Q: What surface of the target does this nanobody cover?

A: The target is a glutathione S-transferase domain protein from Alphaproteobacteria. The modelled site consists mostly of loops and parts of helices, mixing charged side chains with hydrophobic ones. Every structure and binding outcome here is computed, with no measurement behind it.

Q: The target sequence is: MPMTLFYAPRSPFAAKVRVCLAEMAGAKDEVEEVPADPWTDETLRALNPLCKVPTLRLDAAAGGGNLYGSSVIVQYLDARFDGKLVPTEGPTRWDALRREALGDGLAEAVIRRFVEGLDPDNARRDKVIARQEAAITAVLDHLDAEAAWTESALDLGAVAVGTALRYLTGRSPEITWQAERPRLAGWFGRFITRPSVATLGY

The starting nanobody is: QVQLQESGGGLVQAGGSLRLSCAASGSLSSYFEYGWYRQAPGKQREFVAISRAGKNYYAGSVKGRFTISRDNAKNTVYLQMNSLEPEDTAVYYCNVENLFWEYWGQGTQVTVSA

Structure prediction before any mutation:
Amino acid sequence: MPMTLFYAPRSPFAAKVRVCLAEMAGAKDEVEEVPADPWTDETLRALNPLCKVPTLRLDAAAGGGNLYGSSVIVQYLDARFDGKLVPTEGPTRWDALRREALGDGLAEAVIRRFVEGLDPDNARRDKVIARQEAAITAVLDHLDAEAAWTESALDLGAVAVGTALRYLTGRSPEITWQAERPRLAGWFGRFITRPSVATLGY
Amino acid sequence: QVQLQESGGGLVQAGGSLRLSCAASGSLSSYFEYGWYRQAPGKQREFVAISRAGKNYYAGSVKGRFTISRDNAKNTVYLQMNSLEPEDTAVYYCNVENLFWEYWGQGTQVTVSA
């Protein structure tokens, strides 16, 4: 049986894995993508005790079991399929992983801001929201200021940023970010035209 | 797992009213957001109205004319459309979503004649 990637259509972390997988030649034939709703799918908890997507079910050749966490999953798939999205050594490796952490953190901040916004107004909620908004602003400014990565070949860090920006744009349309950050916006405009991204739908 | 079915579309004269319904196969209380979107021929799907955390948001072109509401006992979302204009002609879709998962209806056609 092929490996199975469990995902939810609007999860930025699952989108990161799906984009990376699509960028790896030959890998899609070895991995079946199966939608699973973490809120209602009881079988997901049997595979991942956190009951989260993405979750990767390994094949028998890999010894079975499951992998959790989008970064772990991409690094495994990259190593297995020689995907060249995760540099294996040196400063470029840590640059890619550092940027992935910023992308994942951006997505997490957007999620936390949204979830806190569902509660009635109060001082604690407002403080948490303000902290997330500050992080969103600072990460966007940081990524826009750094020209070199926007001109480099796609790697895990760039995919994490791109899928986080896709999530930000769809989840929180009230946060306008593109006019003030033309370098990041230009790169994002190109990123969403990649076949690996365009086929995700919206 | 919820299935959504829109109804209430049709042909109406400019200035008229329609009420769209979106029946859900399960409880609407499980979702964070409910909404209506529309797509005119040759155009991209656009936001019309959403309800999120007890607040309603409307596209500028429909504000004051359209009202989103819901009936949790009937698991149904509504869009009351008043003072309809020919530019409101489109297929209208309802949508519900939780944090990472969304569900769409199949759409209902609204045609506004001059």

Numbering runs sequentially along each chain, without an antibody scheme. Each variant is compared with the parent sequence, the best design so far. What does Arg52Phe do in the binder's CDR2?

A: The starting design cannot be placed reliably on the target, so Arg52 has no contacts to describe. The variant comes out behind in the prediction. Its placement is also uncertain, leaving no structural explanation.

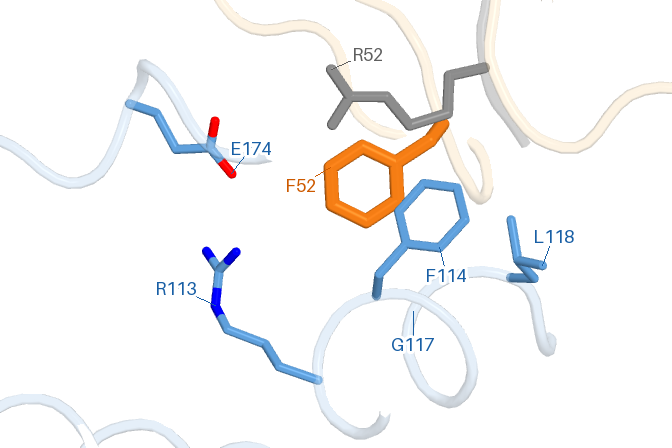
Arg52Phe with target Arg113, Phe114, Leu118 and Glu174, showing the old side chain in gray, the new one in orange and target residues in blue. Dashes in these pictures mark polar contacts in a single prediction; only those that persist from model to model count as bonds in the text.

Q: What about Tyr57Phe/Leu99Ile, in CDR2 and CDR3?

A: Neither old residue has dependable contacts. The pair is predicted to improve binding greatly and becomes the parent sequence. A credible complex emerges: Phe57 lies against target Glu174, while Ile99 rests on target Trp39 and hydrogen-bonds through its backbone to target Arg171. Losing a hydroxyl or moving a branch point may improve the fit, but neither replacement can be credited alone.

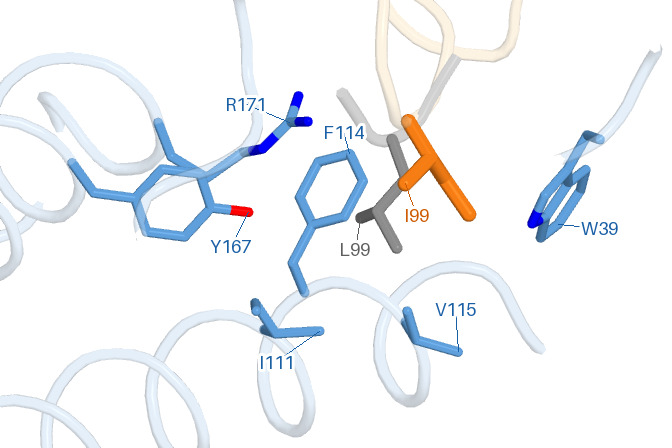
Leu99Ile with target Trp39, Phe114, Val115 and Arg171.

Q: And Glu97Trp in CDR3?

A: Glu97 forms salt bridges with target Arg10 and Arg171. The variant underperforms in silico. Tryptophan lies against both arginines and target Gly170, and binder Glu33 picks up a bridge to Arg171, but binder Ala53 and Phe100 lose contacts. A bulky neutral ring is probably a poor substitute for an acid between two positive charges.

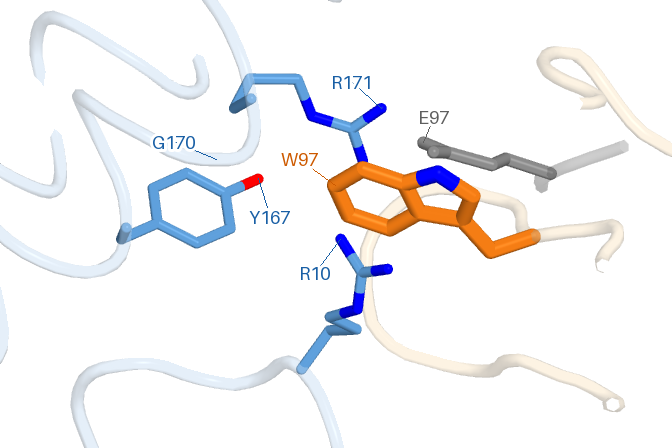
Glu97Trp with target Arg10, Gly170 and Arg171.

Q: Lys55Arg keeps a positive charge in CDR2. How does it fare?

A: Lys55 pairs with target Asp121, close to the like charge of target Arg125. The variant is predicted to bind better and is carried forward. Arginine keeps both relationships and adds hydrogen bonds to the backbone of target Gly117 and Asp119. Its guanidinium group offers more donors, which likely lets it engage several groups at once.

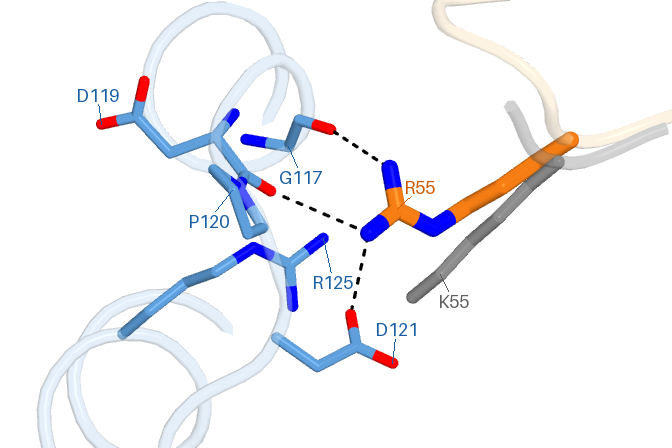
Lys55Arg with target Gly117, Asp119, Asp121 and Arg125.

Q: What happens with Phe32His/Arg52Tyr?

A: Phe32, in CDR1, touches target Trp39 and Leu118. Arg52 bridges to target Glu174, hydrogen-bonds to the backbone of target Arg171 and lies against target Phe114, near the positive target Arg113. The variant falls far behind in the prediction, and its position on the target becomes uncertain. Either a more polar ring at 32 or the lost charge at 52 could be responsible.

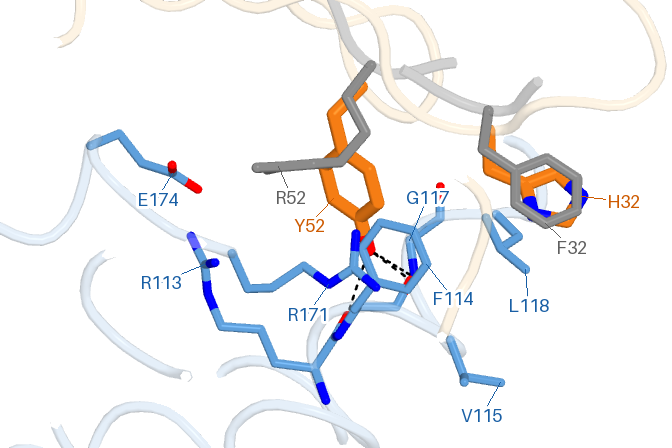
Phe32His/Arg52Tyr with target Phe114, Leu118, Arg171 and Glu174.

Q: How about Phe100Val in CDR3?

A: Phe100 sits against target Ala8, Pro38 and Trp39, with a backbone-to-backbone hydrogen bond to target Arg10. Predicted binding is about the same, so the parent sequence stays. Valine contacts target Asp37 and Trp39 and lacks that hydrogen bond, while binder Arg52 gains contact with target Leu118. The ring appears dispensable.

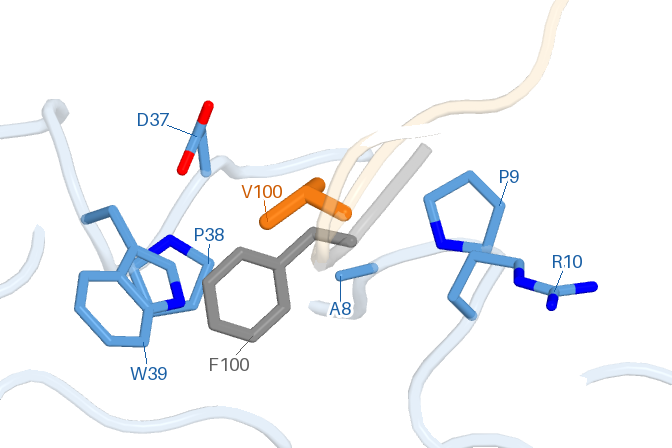
Phe100Val with target Arg10, Asp37, Pro38 and Trp39.

Q: And Phe100Tyr, adding a hydroxyl to the ring beside target Ala8, Pro38 and Trp39?

A: It comes out level in the prediction and is not kept. Tyrosine reproduces those contacts and the backbone bond to target Arg10, so the hydroxyl seems to be accommodated without contributing.

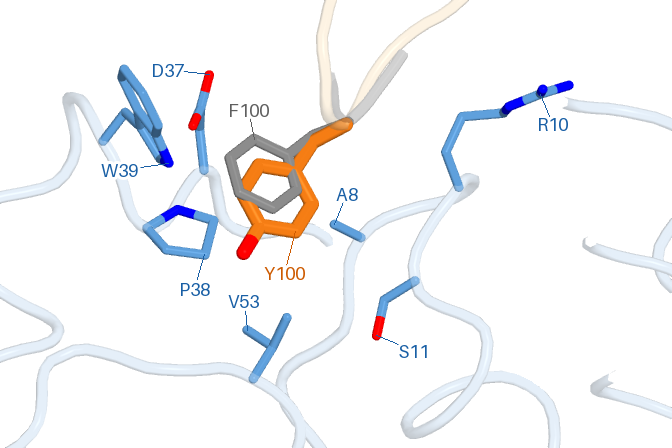
Phe100Tyr with target Ala8, Arg10, Pro38 and Trp39.

Q: What does Arg52Thr do?

A: Arg52 is the binder's link to target Phe114, Arg171 and Glu174. This replacement is predicted to impair binding severely, and no trustworthy arrangement of the complex remains. Short, neutral threonine presumably cannot supply arginine's reach or its salt bridge.

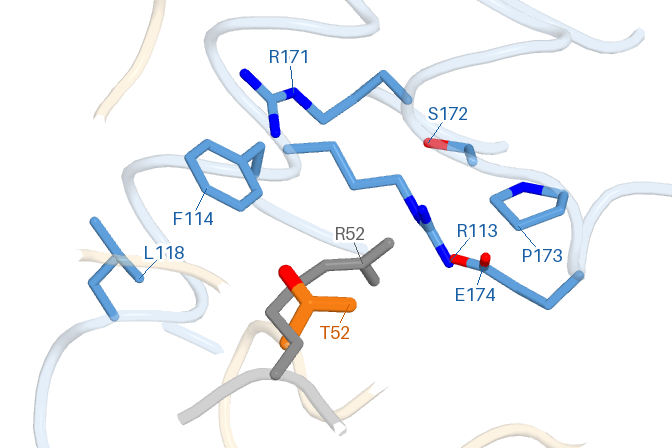
Arg52Thr with target Phe114, Arg171 and Glu174.

Q: What about Trp101Asp, where the CDR3 tryptophan lies on target Pro9 and Pro35?

A: It performs about equally in silico, leaving the parent sequence in place. Aspartate only grazes target Arg10. Binder Ile99 loses target Trp39, binder Phe100 loses target Ala8 and its backbone bond, and binder Arg52 gains target Leu118. The contacts do not explain why so much loss costs so little.

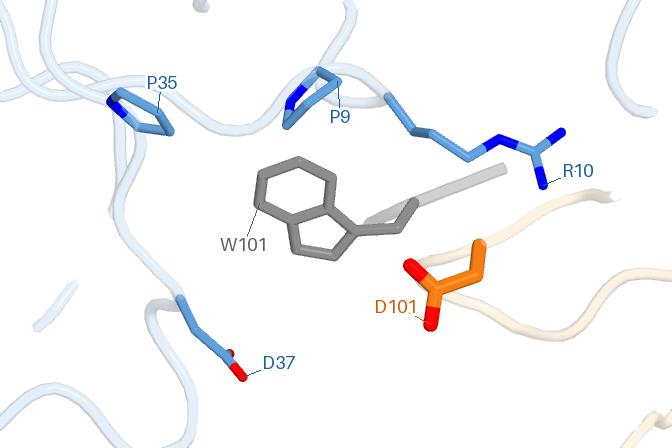
Trp101Asp with target Pro9, Arg10 and Pro35.

Q: Glu102Asp shortens an acid in CDR3. What follows?

A: Glu102 touches target Arg10 and Tyr202 and forms a salt bridge with the arginine. The variant is predicted to bind worse. Aspartate keeps the bridge but loses Tyr202. Binder Glu33 gains a bridge to target Arg171, while binder Arg55 and Phe100 lose contacts. Holding the charge pair with a shorter side chain may pull the binder out of position.

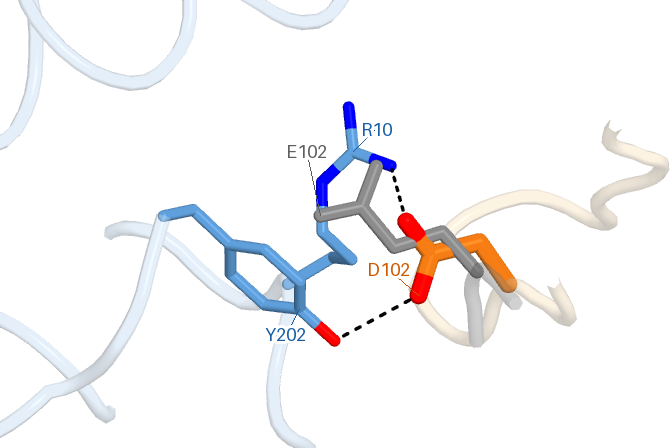
Glu102Asp with target Arg10 and Tyr202.

Q: How does Phe100Leu compare, replacing the ring that touches target Ala8, Pro38 and Trp39?

A: It comes out behind in the prediction. Leucine retains those contacts and the backbone bond and adds target Ser11, while binder Arg52 gains target Leu118. Since valine is tolerated, lost aromaticity cannot be the whole reason, and the contacts offer no other.

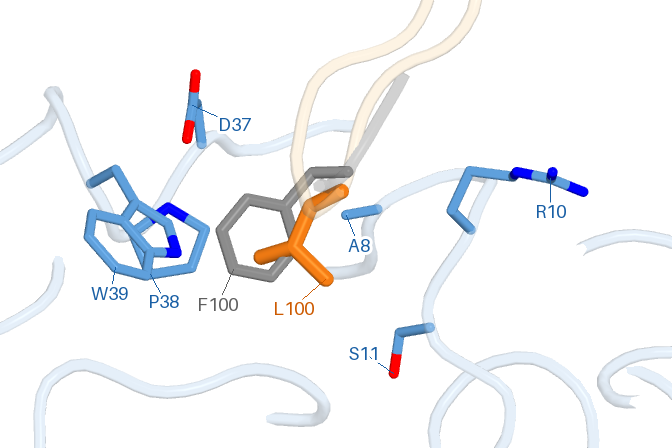
Phe100Leu with target Ala8, Ser11, Pro38 and Trp39.

Q: What about Arg52Tyr by itself?

A: It removes the arginine spanning target Phe114, Arg171 and Glu174. The variant underperforms badly in silico and cannot be placed with confidence. This replacement alone could therefore account for the result of Phe32His/Arg52Tyr. With threonine also faring poorly, the likely requirement is arginine's charge and hydrogen bonding, which bulk does not replace.

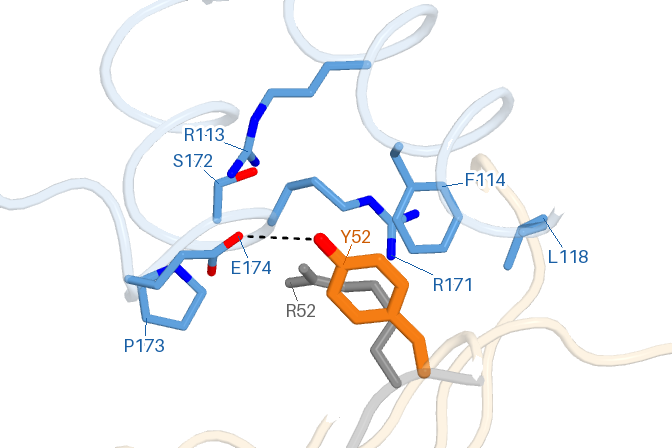
Arg52Tyr with target Phe114, Arg171 and Glu174.

Q: And Glu102Ala, removing the acid that pairs with target Arg10 and touches target Tyr202?

A: That is predicted to improve binding, and it joins the parent sequence. Alanine makes only slight contact with either residue. Binder Glu97 already pairs with Arg10, so a second acid may cost more in lost hydration or strain than it returns. That would also fit the aspartate result.

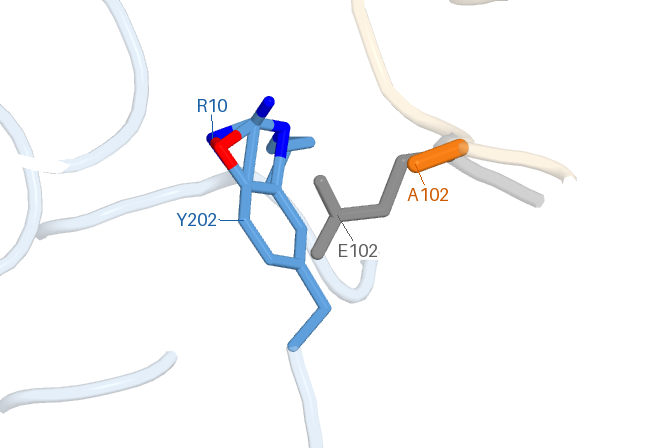
Glu102Ala with target Arg10 and Tyr202.

Q: What happens with Gly54Arg in CDR2?

A: Gly54 has no lasting contact with the target. The variant is predicted to bind much worse. Arg54 bridges to target Asp121, but binder Arg55 loses its own bridge there and moves away from target Arg125. The added side chain seems to displace its neighbour, and the loop may also need glycine's backbone freedom.

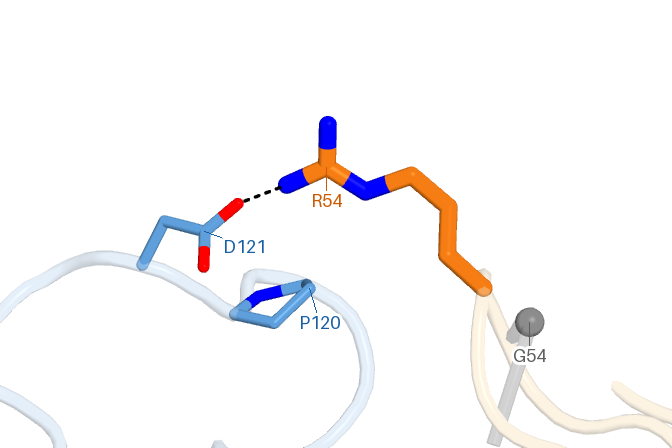
Gly54Arg with target Pro120 and Asp121.

Q: How about Tyr31Phe/Ala53Gly?

A: Tyr31, in CDR1, makes no consistent target contact, while Ala53, in CDR2, rests on target Leu118. The pair is predicted to impair binding. Phe31 likewise stays unengaged, and Gly53 merely brushes target Gly117. Losing the methyl group against Leu118 is a plausible cause, though the two replacements are not separated.

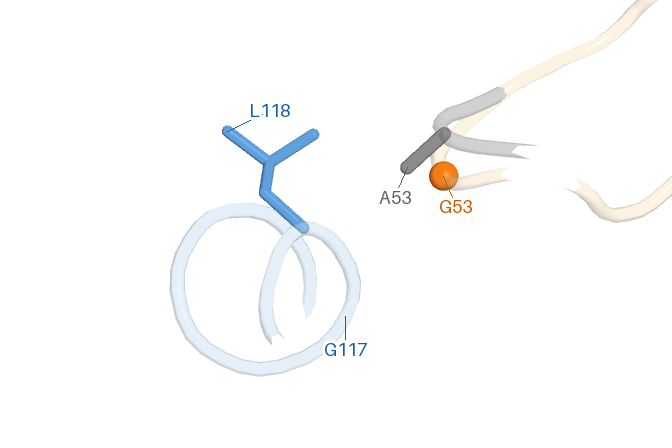
Ala53Gly with target Gly117 and Leu118.

Q: What does Phe32Ile do?

A: In the current parent sequence, Phe32 leans on target Leu118. The variant underperforms in silico, even though isoleucine touches both Leu118 and target Phe114. A flat ring may fit better than a branched chain, but the contacts alone do not explain the loss.

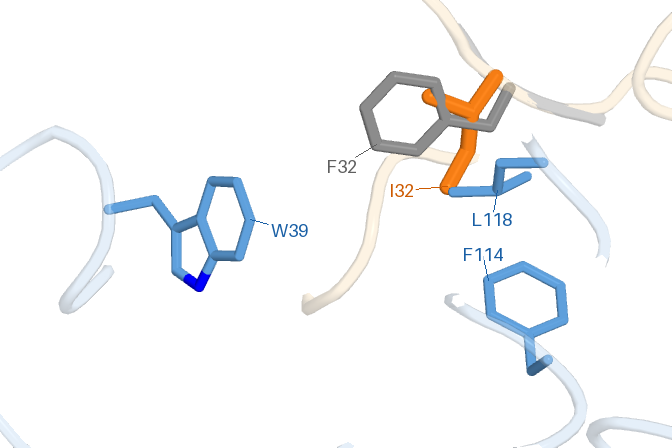
Phe32Ile with target Trp39, Phe114 and Leu118.

Q: And Tyr31Phe/Gly54Arg, at two positions without steady target contacts?

A: This comes out far behind in the prediction. Neither new residue engages the target consistently. Binder Arg55 again loses its bridge to target Asp121, and binder Phe100 trades target Ala8 for target Ile111. Gly54Arg alone has a similarly large effect. Since Arg54 forms no bridge here, disturbance of the loop fits both variants better than simple competition for Asp121.

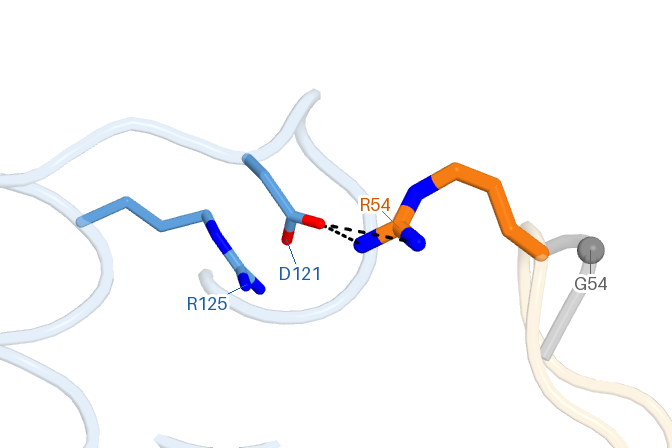
Gly54Arg with target Asp121 and Arg125.

Q: What about Arg55Lys/Phe57Ile?

A: Arg55 bonds to target Asp121 and the backbone of target Gly117 and Asp119, while Phe57 lies against target Glu174. The variant is predicted to bind worse. Lysine keeps the salt bridge but loses both backbone bonds, and isoleucine still touches Glu174. This agrees with the earlier preference for arginine at 55, although Phe57Ile may contribute.

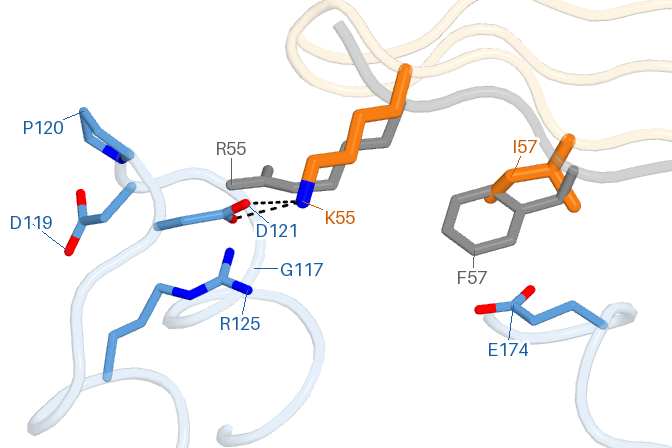
Arg55Lys/Phe57Ile with target Gly117, Asp119, Asp121 and Glu174.

Q: Which design is best overall?

A: The one carrying Lys55Arg/Tyr57Phe/Leu99Ile/Glu102Ala. It is predicted to bind far better than the starting nanobody, with moderate confidence in the modelled interface. Its sequence is: QVQLQESGGGLVQAGGSLRLSCAASGSLSSYFEYGWYRQAPGKQREFVAISRAGRNFYAGSVKGRFTISRDNAKNTVYLQMNSLEPEDTAVYYCNVENIFWAYWGQGTQVTVSA

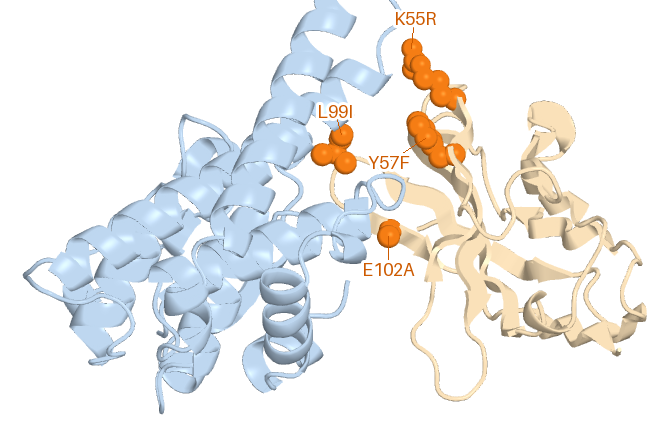
The whole final complex, with the target in pale blue, the binder in pale orange and side chains that differ from the start as orange spheres.

Q: So what does this target want from a binder?

A: The predictions favor well-placed charges with hydrophobic contacts around them. In CDR2, they favor arginine at 52, reaching target Glu174 and the Arg171 backbone, and arginine at 55, engaging target Asp121 and the nearby backbone. An acid at binder position 97 suits target Arg10 and Arg171, and binder Glu33 also pairs with Arg171.

Target Leu118 is met by binder Phe32 and Ala53, and target Pro173 by binder Phe47 and Ile50. Binder Phe57 and Ile99 are favored as a pair, with Ile99 against target Trp39 and Phe114. Binder position 100 accepts phenylalanine, tyrosine or valine, position 101 tolerates aspartate in place of tryptophan, and position 102 does better with alanine than with either acid.

The predictions weigh most heavily against giving up binder Arg52 or replacing binder Gly54 with arginine. They also disfavor tryptophan at 97, isoleucine at 32 and leucine at 100. An added contact or salt bridge is not enough by itself, especially when it unsettles neighbouring interactions.